A tryptophan sits in a loop of the target, MOB-like protein phocein, among a run of hydrophobic residues that leads on to lysines and a glutamate. Helices bearing several arginines complete the site. The binder is a 64-residue minibinder with three helices.

Target sequence: MVMAEGTAVLRRNRPGTKAQDFYNWPDESFEEMDSTLAVQQYIQQNIRADCSNIDKILEPPEGQDEGVWKYEHLRQFCLELNGLAVKLQSECHPDTCTQMTATEQWIFLCAAHKTPKECPAIDYTRHTLDGAACLLNSNKYFPSRVSIKESSVAKLGSVCRRIYRIFSHAYFHHRQIFDEYENETFLCHRFTKFVMKYNLMSKDNLIVPILEEEVQNSVSGGE

Starting binder: QPLTEDEMIVHALVDLAQSNPGDQRIARRTRDAYKRLSRTTKDPYIKREAKRQTRFWERNNLRQ

This is the structural model for those sequences.
Amino acid sequence: MVMAEGTAVLRRNRPGTKAQDFYNWPDESFEEMDSTLAVQQYIQQNIRADCSNIDKILEPPEGQDEGVWKYEHLRQFCLELNGLAVKLQSECHPDTCTQMTATEQWIFLCAAHKTPKECPAIDYTRHTLDGAACLLNSNKYFPSRVSIKESSVAKLGSVCRRIYRIFSHAYFHHRQIFDEYENETFLCHRFTKFVMKYNLMSKDNLIVPILEEEVQNSVSGGE
Amino acid sequence: QPLTEDEMIVHALVDLAQSNPGDQRIARRTRDAYKRLSRTTKDPYIKREAKRQTRFWERNNLRQ
């Protein structure tokens, strides 16, 4: 019996898994997967097959509960954002990135405290990812992986808004690291399409021009 | 540790303001929530931080 891991809530890509290890699992059809982990495995399998095929990755299988689909994608984004956070550590230091910012006018306050306050960007990043993992693994808000309460689905938008700031900080302040990770993973591109598809963030908050990079280059060249 | 009501209100308004950049109504509500927290809290650290954040939200977010 090769289904022993399917009877437990043992996830294949646990928090801390590095990006190069995310896809260390054999392929299975959706129907053959363990029902408790099937959505997670399906998403990871599609990412492994072609991480640039964002529309395919975001297309739920027939009959898939939308709340669970959103939930499992958000868990996957948090997992892959840990990979970006590890790379950011090489450049994003507390004494040079003393605040979490995107553009100079936008200072993001860390919610991991009794009152929101400034944190160095790398600390903000760690606190935000740790807080997202804690919330998404909370038995109080997410006691089941086969159905998600409507009130708990609403919390996904708040997580999306907070973790997005990691992308925007990396883009505006650590561009080479952002570009290298994005070229490898298409993570920010996929996240942007995900939140737009499910109306989890307004377009005005999607300040990384990930879908518009082609236009920017054309304008500079078209003169 | 559980947040007080005023602390929860501040958290909610900061999240809303940072999700709606340029919205002066939300920024003013956020500043006012910090100001209220600075007056009602019994914790001297939180009082000092809330006063600092009141000035921060006045200068950096209400000018947009």
């Amino acid at each position: 019996m090769v289904m022993a891991e399917g009877t437990a809530v043992l996830r294949r890509n646990r928090p801390g898994t590095k990006a190069q290890d995310f896809y260390n699992w054999p392929d299975e059809s959706f129907e053959e997967m363990d029902s408790t982990l099937a959505v997670q495995q399906y998403i990871q399998q599609n990412i492994r097959a072609d991480c640039s095929n964002i529309d395919k990755i975001l297309e739920p299988p027939e009959g898939q509960d939308e709340g669970v689909w959103k939930y499992e994608h958000l868990r996957q984004f948090c997992l892959e954002l840990n990979g970006l956070a590890v790379k950011l550590q090489s450049e994003c230091h507390p004494d040079t990135c003393t605040q979490m910012t995107a553009t100079e006018q936008w200072i993001f306050l860390c919610a991991a405290h009794k009152t929101p306050k400034e944190c160095p960007a790398i600390d903000y990043t760690r606190h935000t990812l740790d807080g997202a993992a804690c919330l998404l693994n909370s038995n109080k808000y997410f006691p089941s992986r086969v159905s998600i309460k409507e009130s708990s689905v609403a919390k996904l938008g708040s997580v999306c808004r907070r973790i997005y700031r990691i992308f925007s900080h990396a883009y505006f302040h650590h561009r080479q690291i952002f570009d290298e990770y994005e070229n490898e993973t298409f993570l920010c591109h996929r996240f942007t399409k995900f939140v737009m598809k499910y109306n989890l963030m307004s377009k005005d908050n999607l300040i990384v021009p990930i879908l518009e990079e082609e236009v920017q280059n054309s304008v500079s060249g078209g003169e | 540790q559980p947040l007080t009501e005023d602390e929860m209100i501040v958290h909610a308004l900061v999240d809303l303001a940072q999700s709606n950049p340029g919205d002066q109504r939300i920024a003013r509500r956020t500043r006012d929530a910090y100001k209220r927290l600075s007056r009602t809290t019994k914790d001297p650290y939180i009082k000092r931080e809330a006063k600092r954040q009141t000035r921060f939200w006045e200068r950096n977010n209400l000018r947009q």

All structures here are computed, and whether binding rises or falls is a prediction that no experiment has checked. Each candidate is made from, and compared with, the best design so far, called the parent. Residues numbered up to 64 are the binder's, and higher numbers are the target's.

What does F56->N do in helix 3, where the phenylalanine only grazes the target's I107?

Result: Predicted binding is about the same, and the parent stays. N56 makes no lasting contact, which suggests that the ring contributes little at this stage.

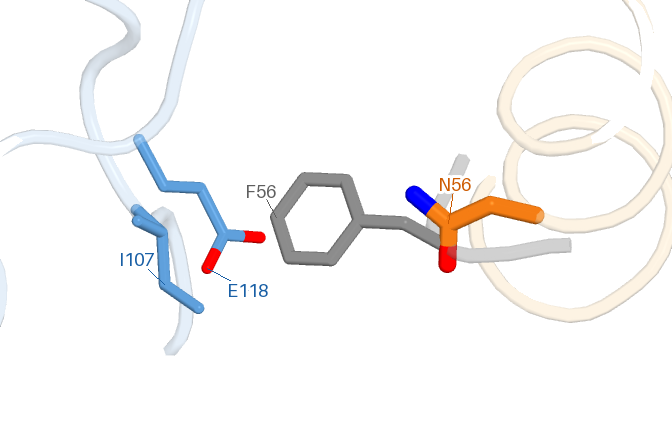
F56->N near the target's I107 and E118, with the old side chain gray, the new one orange and target residues blue. Dashes in these pictures mark polar contacts in a single prediction; the discussion ignores those that don't recur across predictions.

L3, in the binder's first loop, rests against the target's K114, and D15 in helix 1 forms salt bridges with R161 and R162. How do L3->W and D15->Q fare together?

Result: The candidate comes out behind in the prediction and is dropped. It cannot be placed reliably on the target. Losing the charge that pairs with the arginines is a plausible cause, but so is the bulk of the tryptophan.

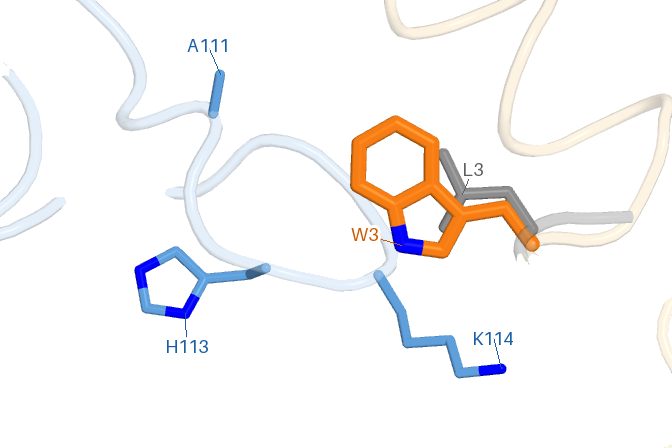
L3->W laid onto the parent's pose, with the target's A111, H113 and K114.

N61 in helix 3 has no stable contact with the target. What happens with N61->W?

Result: Predicted affinity is higher, and this becomes the parent. W61 lies against the target's W106, while binder E7 and Y34 gain packing with K114 and P116 respectively. The large ring probably covers hydrophobic surface that asparagine leaves exposed.

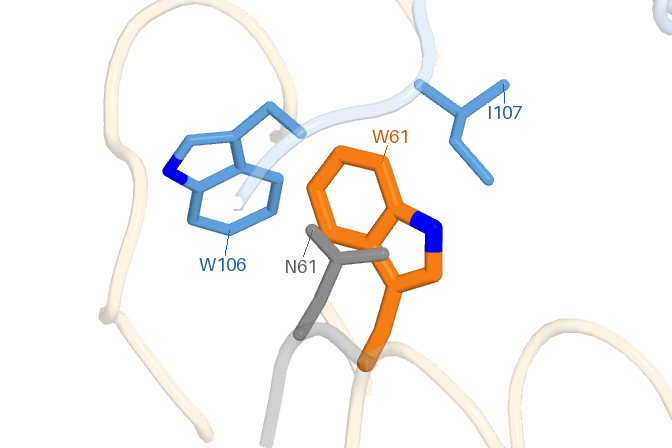
N61->W beside the target's W106 and I107.

V14 in helix 1 nestles against the target's L109 and P116, and F56 now touches I107 and E118. What follows from V14->W with F56->N?

Result: Predicted binding is much weaker, with no trustworthy pose, and neither substitution is kept. Since N56 was tolerated earlier, crowding by W14 is the likelier cause. However, F56 makes more contact in this parent, so its loss may also count.

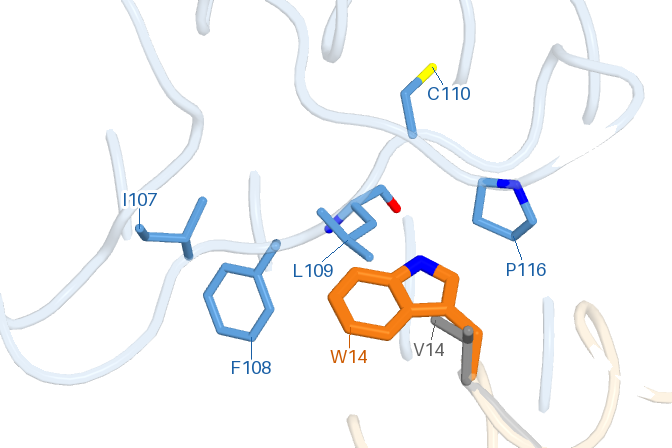
V14->W laid onto the parent's pose, with the target's I107, F108, L109, C110 and P116.

In helix 1, D15 pairs with the target's R161, and S19 makes a backbone hydrogen bond to N205. How does the site respond to D15->E and S19->D?

Result: The pair comes out ahead in the prediction and is carried forward. E15 forms a salt bridge with R162, while D19 leans on R161 and bridges to both R161 and R165. Added negative charge appears to suit this arginine cluster, though the share of each substitution is unknown.

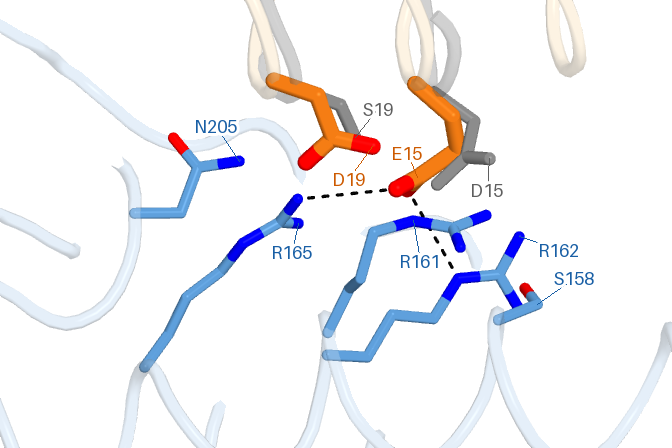
D15->E and S19->D with the target's S158, R161, R162, R165 and N205.

H11 in helix 1 fits against the target's A111 and P116 and hydrogen-bonds to the backbone of H113 and K114. W57 in helix 3 covers L109. What comes of H11->N with W57->F?

Result: Predicted affinity is far lower, and the parent is retained. No dependable pose emerges. Both side chains shrink, so lost packing or lost reach to the target's backbone could be responsible.

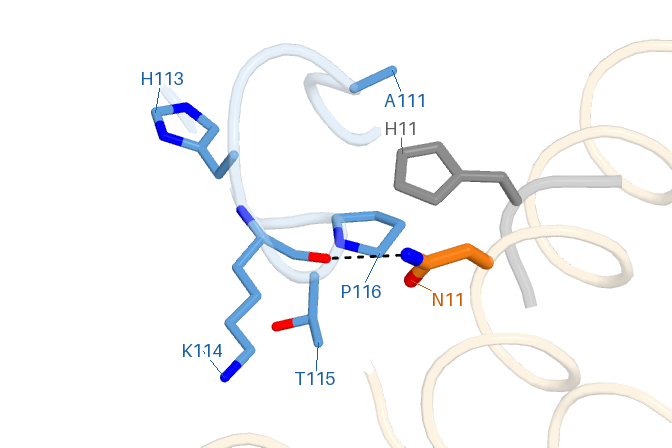
H11->N with the target's A111, H113, K114, T115 and P116.

E7 in helix 1 lies along the target's K114. In helix 3, Q53 hydrogen-bonds to E118, and F56 contacts I107, L109 and E118. What is the effect of E7->K, Q53->D and F56->M?

Result: This candidate falls far behind in the prediction and is discarded. Its placement is uncertain. K7 could repel K114, D53 could repel E118, and methionine lacks the flat ring of F56, but none of these is tested alone.

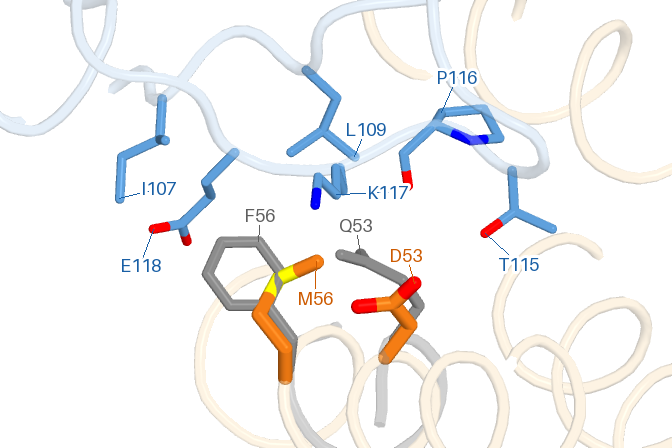
F56->M and Q53->D with the target's I107, L109, T115, P116, K117 and E118.

What about L3->K alone, where the leucine rests on the target's K114?

Result: Predicted binding is weaker, so leucine stays. K3 still touches K114, and binder H11 gains contact with T115, but Y34 loses its packing on P116. Placing a positive charge beside another is a likely cost.

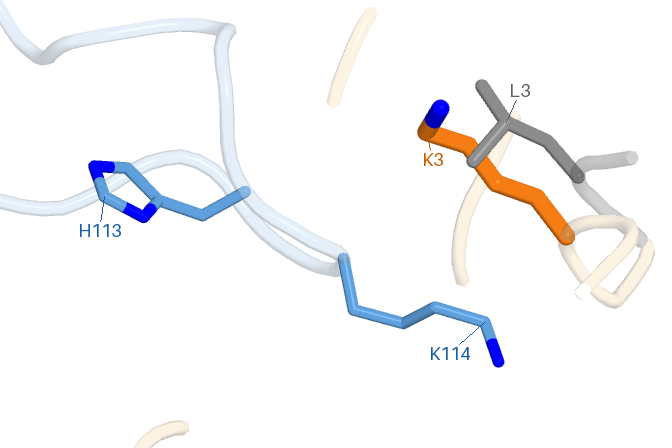
L3->K beside the target's H113 and K114.

Q53 in helix 3 offers its hydrogen bond to the target's E118. Where does Q53->L lead?

Result: Predicted affinity is much higher, making this the new parent. L53 packs against K117, and binder W61 gains contact with F108 and a hydrogen bond to the backbone of I107. Meanwhile E7 leaves K114 and V14 leaves L109. Leucine probably suits the hydrocarbon stem of the lysine, and may help helix 3 settle against the loop.

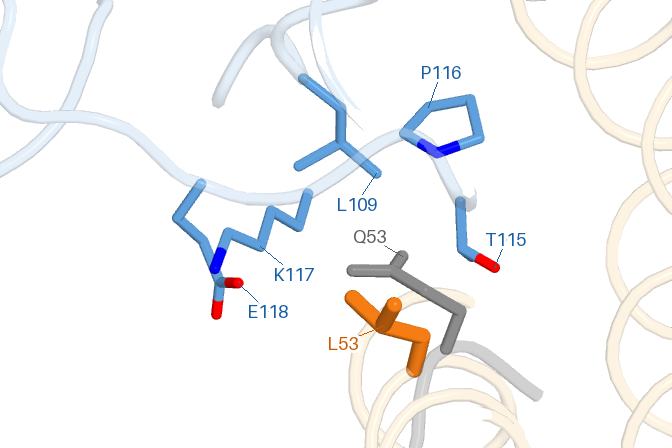
Q53->L with the target's L109, T115, P116, K117 and E118.

I46 in helix 3 also presses on the target's K114. What difference does I46->V make?

Result: The candidate comes out behind in the prediction and is set aside. V46 still reaches K114 and binder E7 regains contact there, but W61 loses F108. With one carbon fewer, valine may fill the space less snugly.

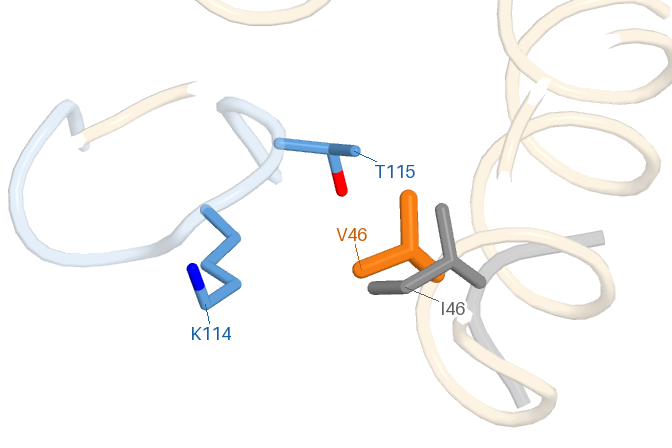
I46->V beside the target's K114 and T115.

M8 in helix 1 has no regular partner on the target, and N60 in helix 3 only brushes Q105, W106 and I107. How do M8->E and N60->H perform?

Result: Predicted affinity is lower, and neither is adopted. E8 stays out of contact, while H60 hydrogen-bonds to the backbone of Q105 and lies against W106. These added contacts do not explain the decline.

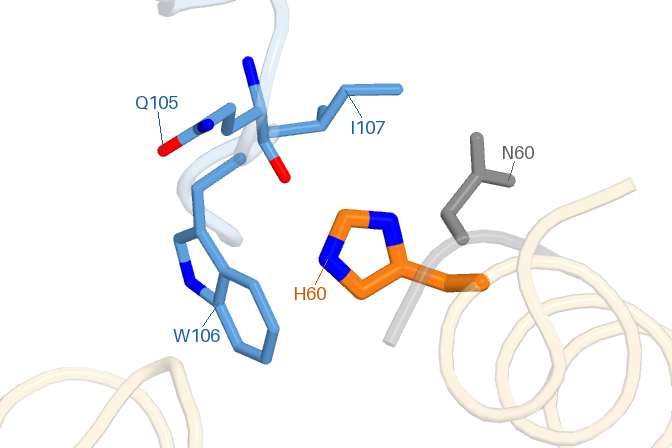
N60->H with the target's Q105, W106 and I107.

G22, in the loop after helix 1, skims the target's W106. What does G22->Y bring?

Result: Predicted binding weakens, so glycine remains. Y22 finds no lasting partner. Binder E7 and V14 recover their contacts with K114 and L109, but W61 loses its hold on W106, I107 and F108. Tyrosine may crowd this region or distort a turn that relies on glycine's flexibility.

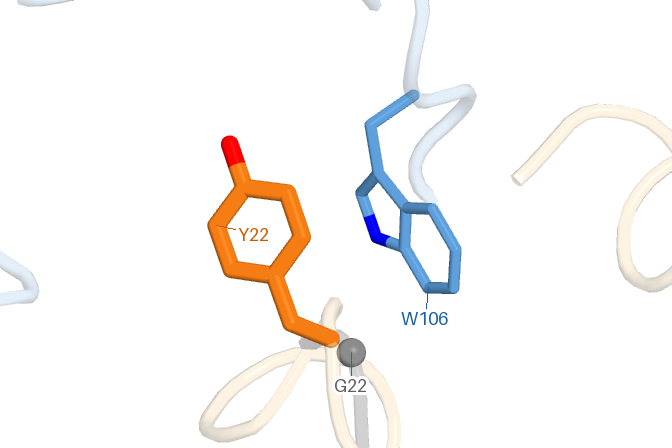
G22->Y near the target's W106.

In the first loop, Q1 grazes the target's K114 and L3 rests on it. D19 bridges to R161 and R165, with a backbone hydrogen bond to N205. What happens with Q1->Y, L3->Y and D19->E?

Result: The prediction puts this candidate far behind, and the parent stands. Y1 makes no stable contact, while Y3 keeps K114 and adds a hydrogen bond to the backbone of H113. E19 retains R161 and N205 but loses R165, and binder W61 slips off F108. The missing salt bridge may matter, although the tyrosines cannot be ruled out.

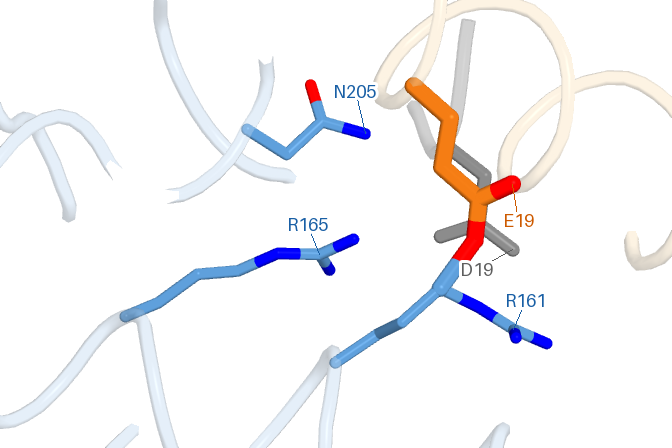
D19->E with the target's R161, R165 and N205.

R29 in helix 2, T54 in helix 3 and L62 in the tail have no persistent contact with the target. How do R29->K, T54->A and L62->I turn out?

Result: Predicted binding is stronger, and all three enter the parent. The new residues also stay clear of the target, so contacts offer no explanation. Alanine favors helices more than threonine does and might steady the fold, but its effect is not isolated.

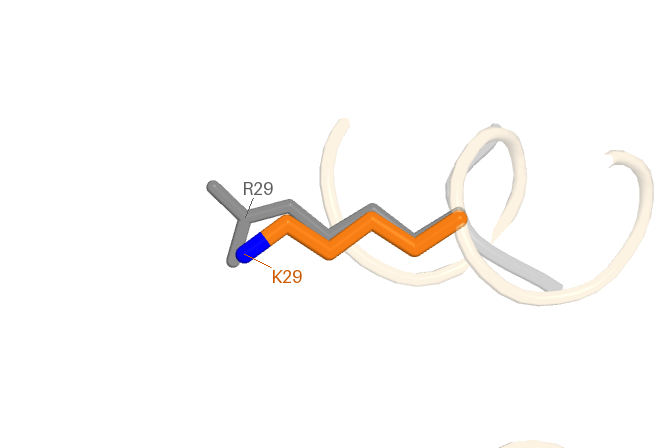
R29->K, with no target residue close enough to be drawn.

Y34 in helix 2 hydrogen-bonds to the backbone of the target's P116, while Q64 in the tail has no fixed partner. What do Y34->F and Q64->S change?

Result: Predicted affinity is essentially unchanged, and the parent is kept. Neither new residue holds a contact. Binder P2, L3 and I46 leave K114, while E7 and H11 pack against it and V10 gains T115. This reshuffling may offset the loss of the tyrosine's hydrogen bond.

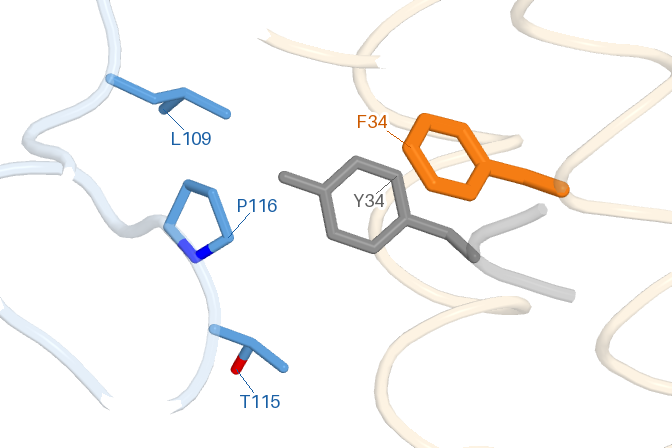
Y34->F with the target's L109, T115 and P116.

The best design overall carries D15->E, S19->D, R29->K, Q53->L, T54->A, N61->W and L62->I. Its interface is modelled with confidence, and its predicted binding is much stronger than that of the starting design.

Final binder: QPLTEDEMIVHALVELAQDNPGDQRIARKTRDAYKRLSRTTKDPYIKREAKRLARFWERNWIRQ

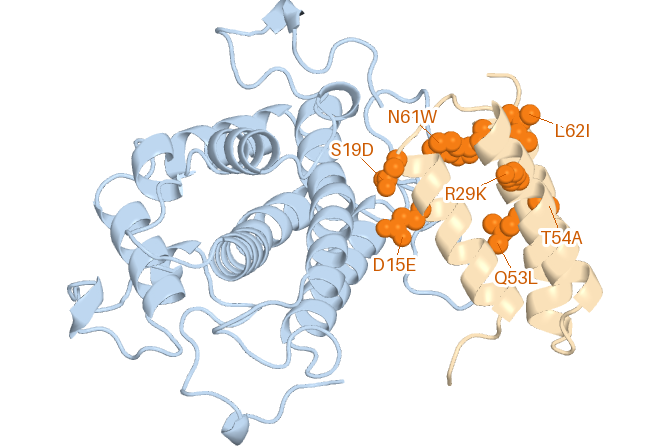
The final complex, with the target pale blue, the binder pale orange and the side chains that differ from the start as orange spheres.

The predictions favor hydrophobic coverage of the target's loop. Tryptophan at binder position 61 meets W106, I107 and F108, and leucine at 53 rests on K117. L3 and I46 pack against K114, each preferred to the single substitution tried there. F56 and W57 cover L109, V14 sits on P116, and H11 bonds to the loop's backbone. These four seem worth keeping, though the evidence comes from combined substitutions.

At the target's R161, R162 and R165, the predictions favor acidic side chains, with glutamate at binder position 15 and aspartate at 19. They argue against lysine at 3, valine at 46 and tyrosine in place of G22. Less directly, they discourage bulk at 14, a neutral residue at 15, and charges at 7 or 53 that match their target neighbors.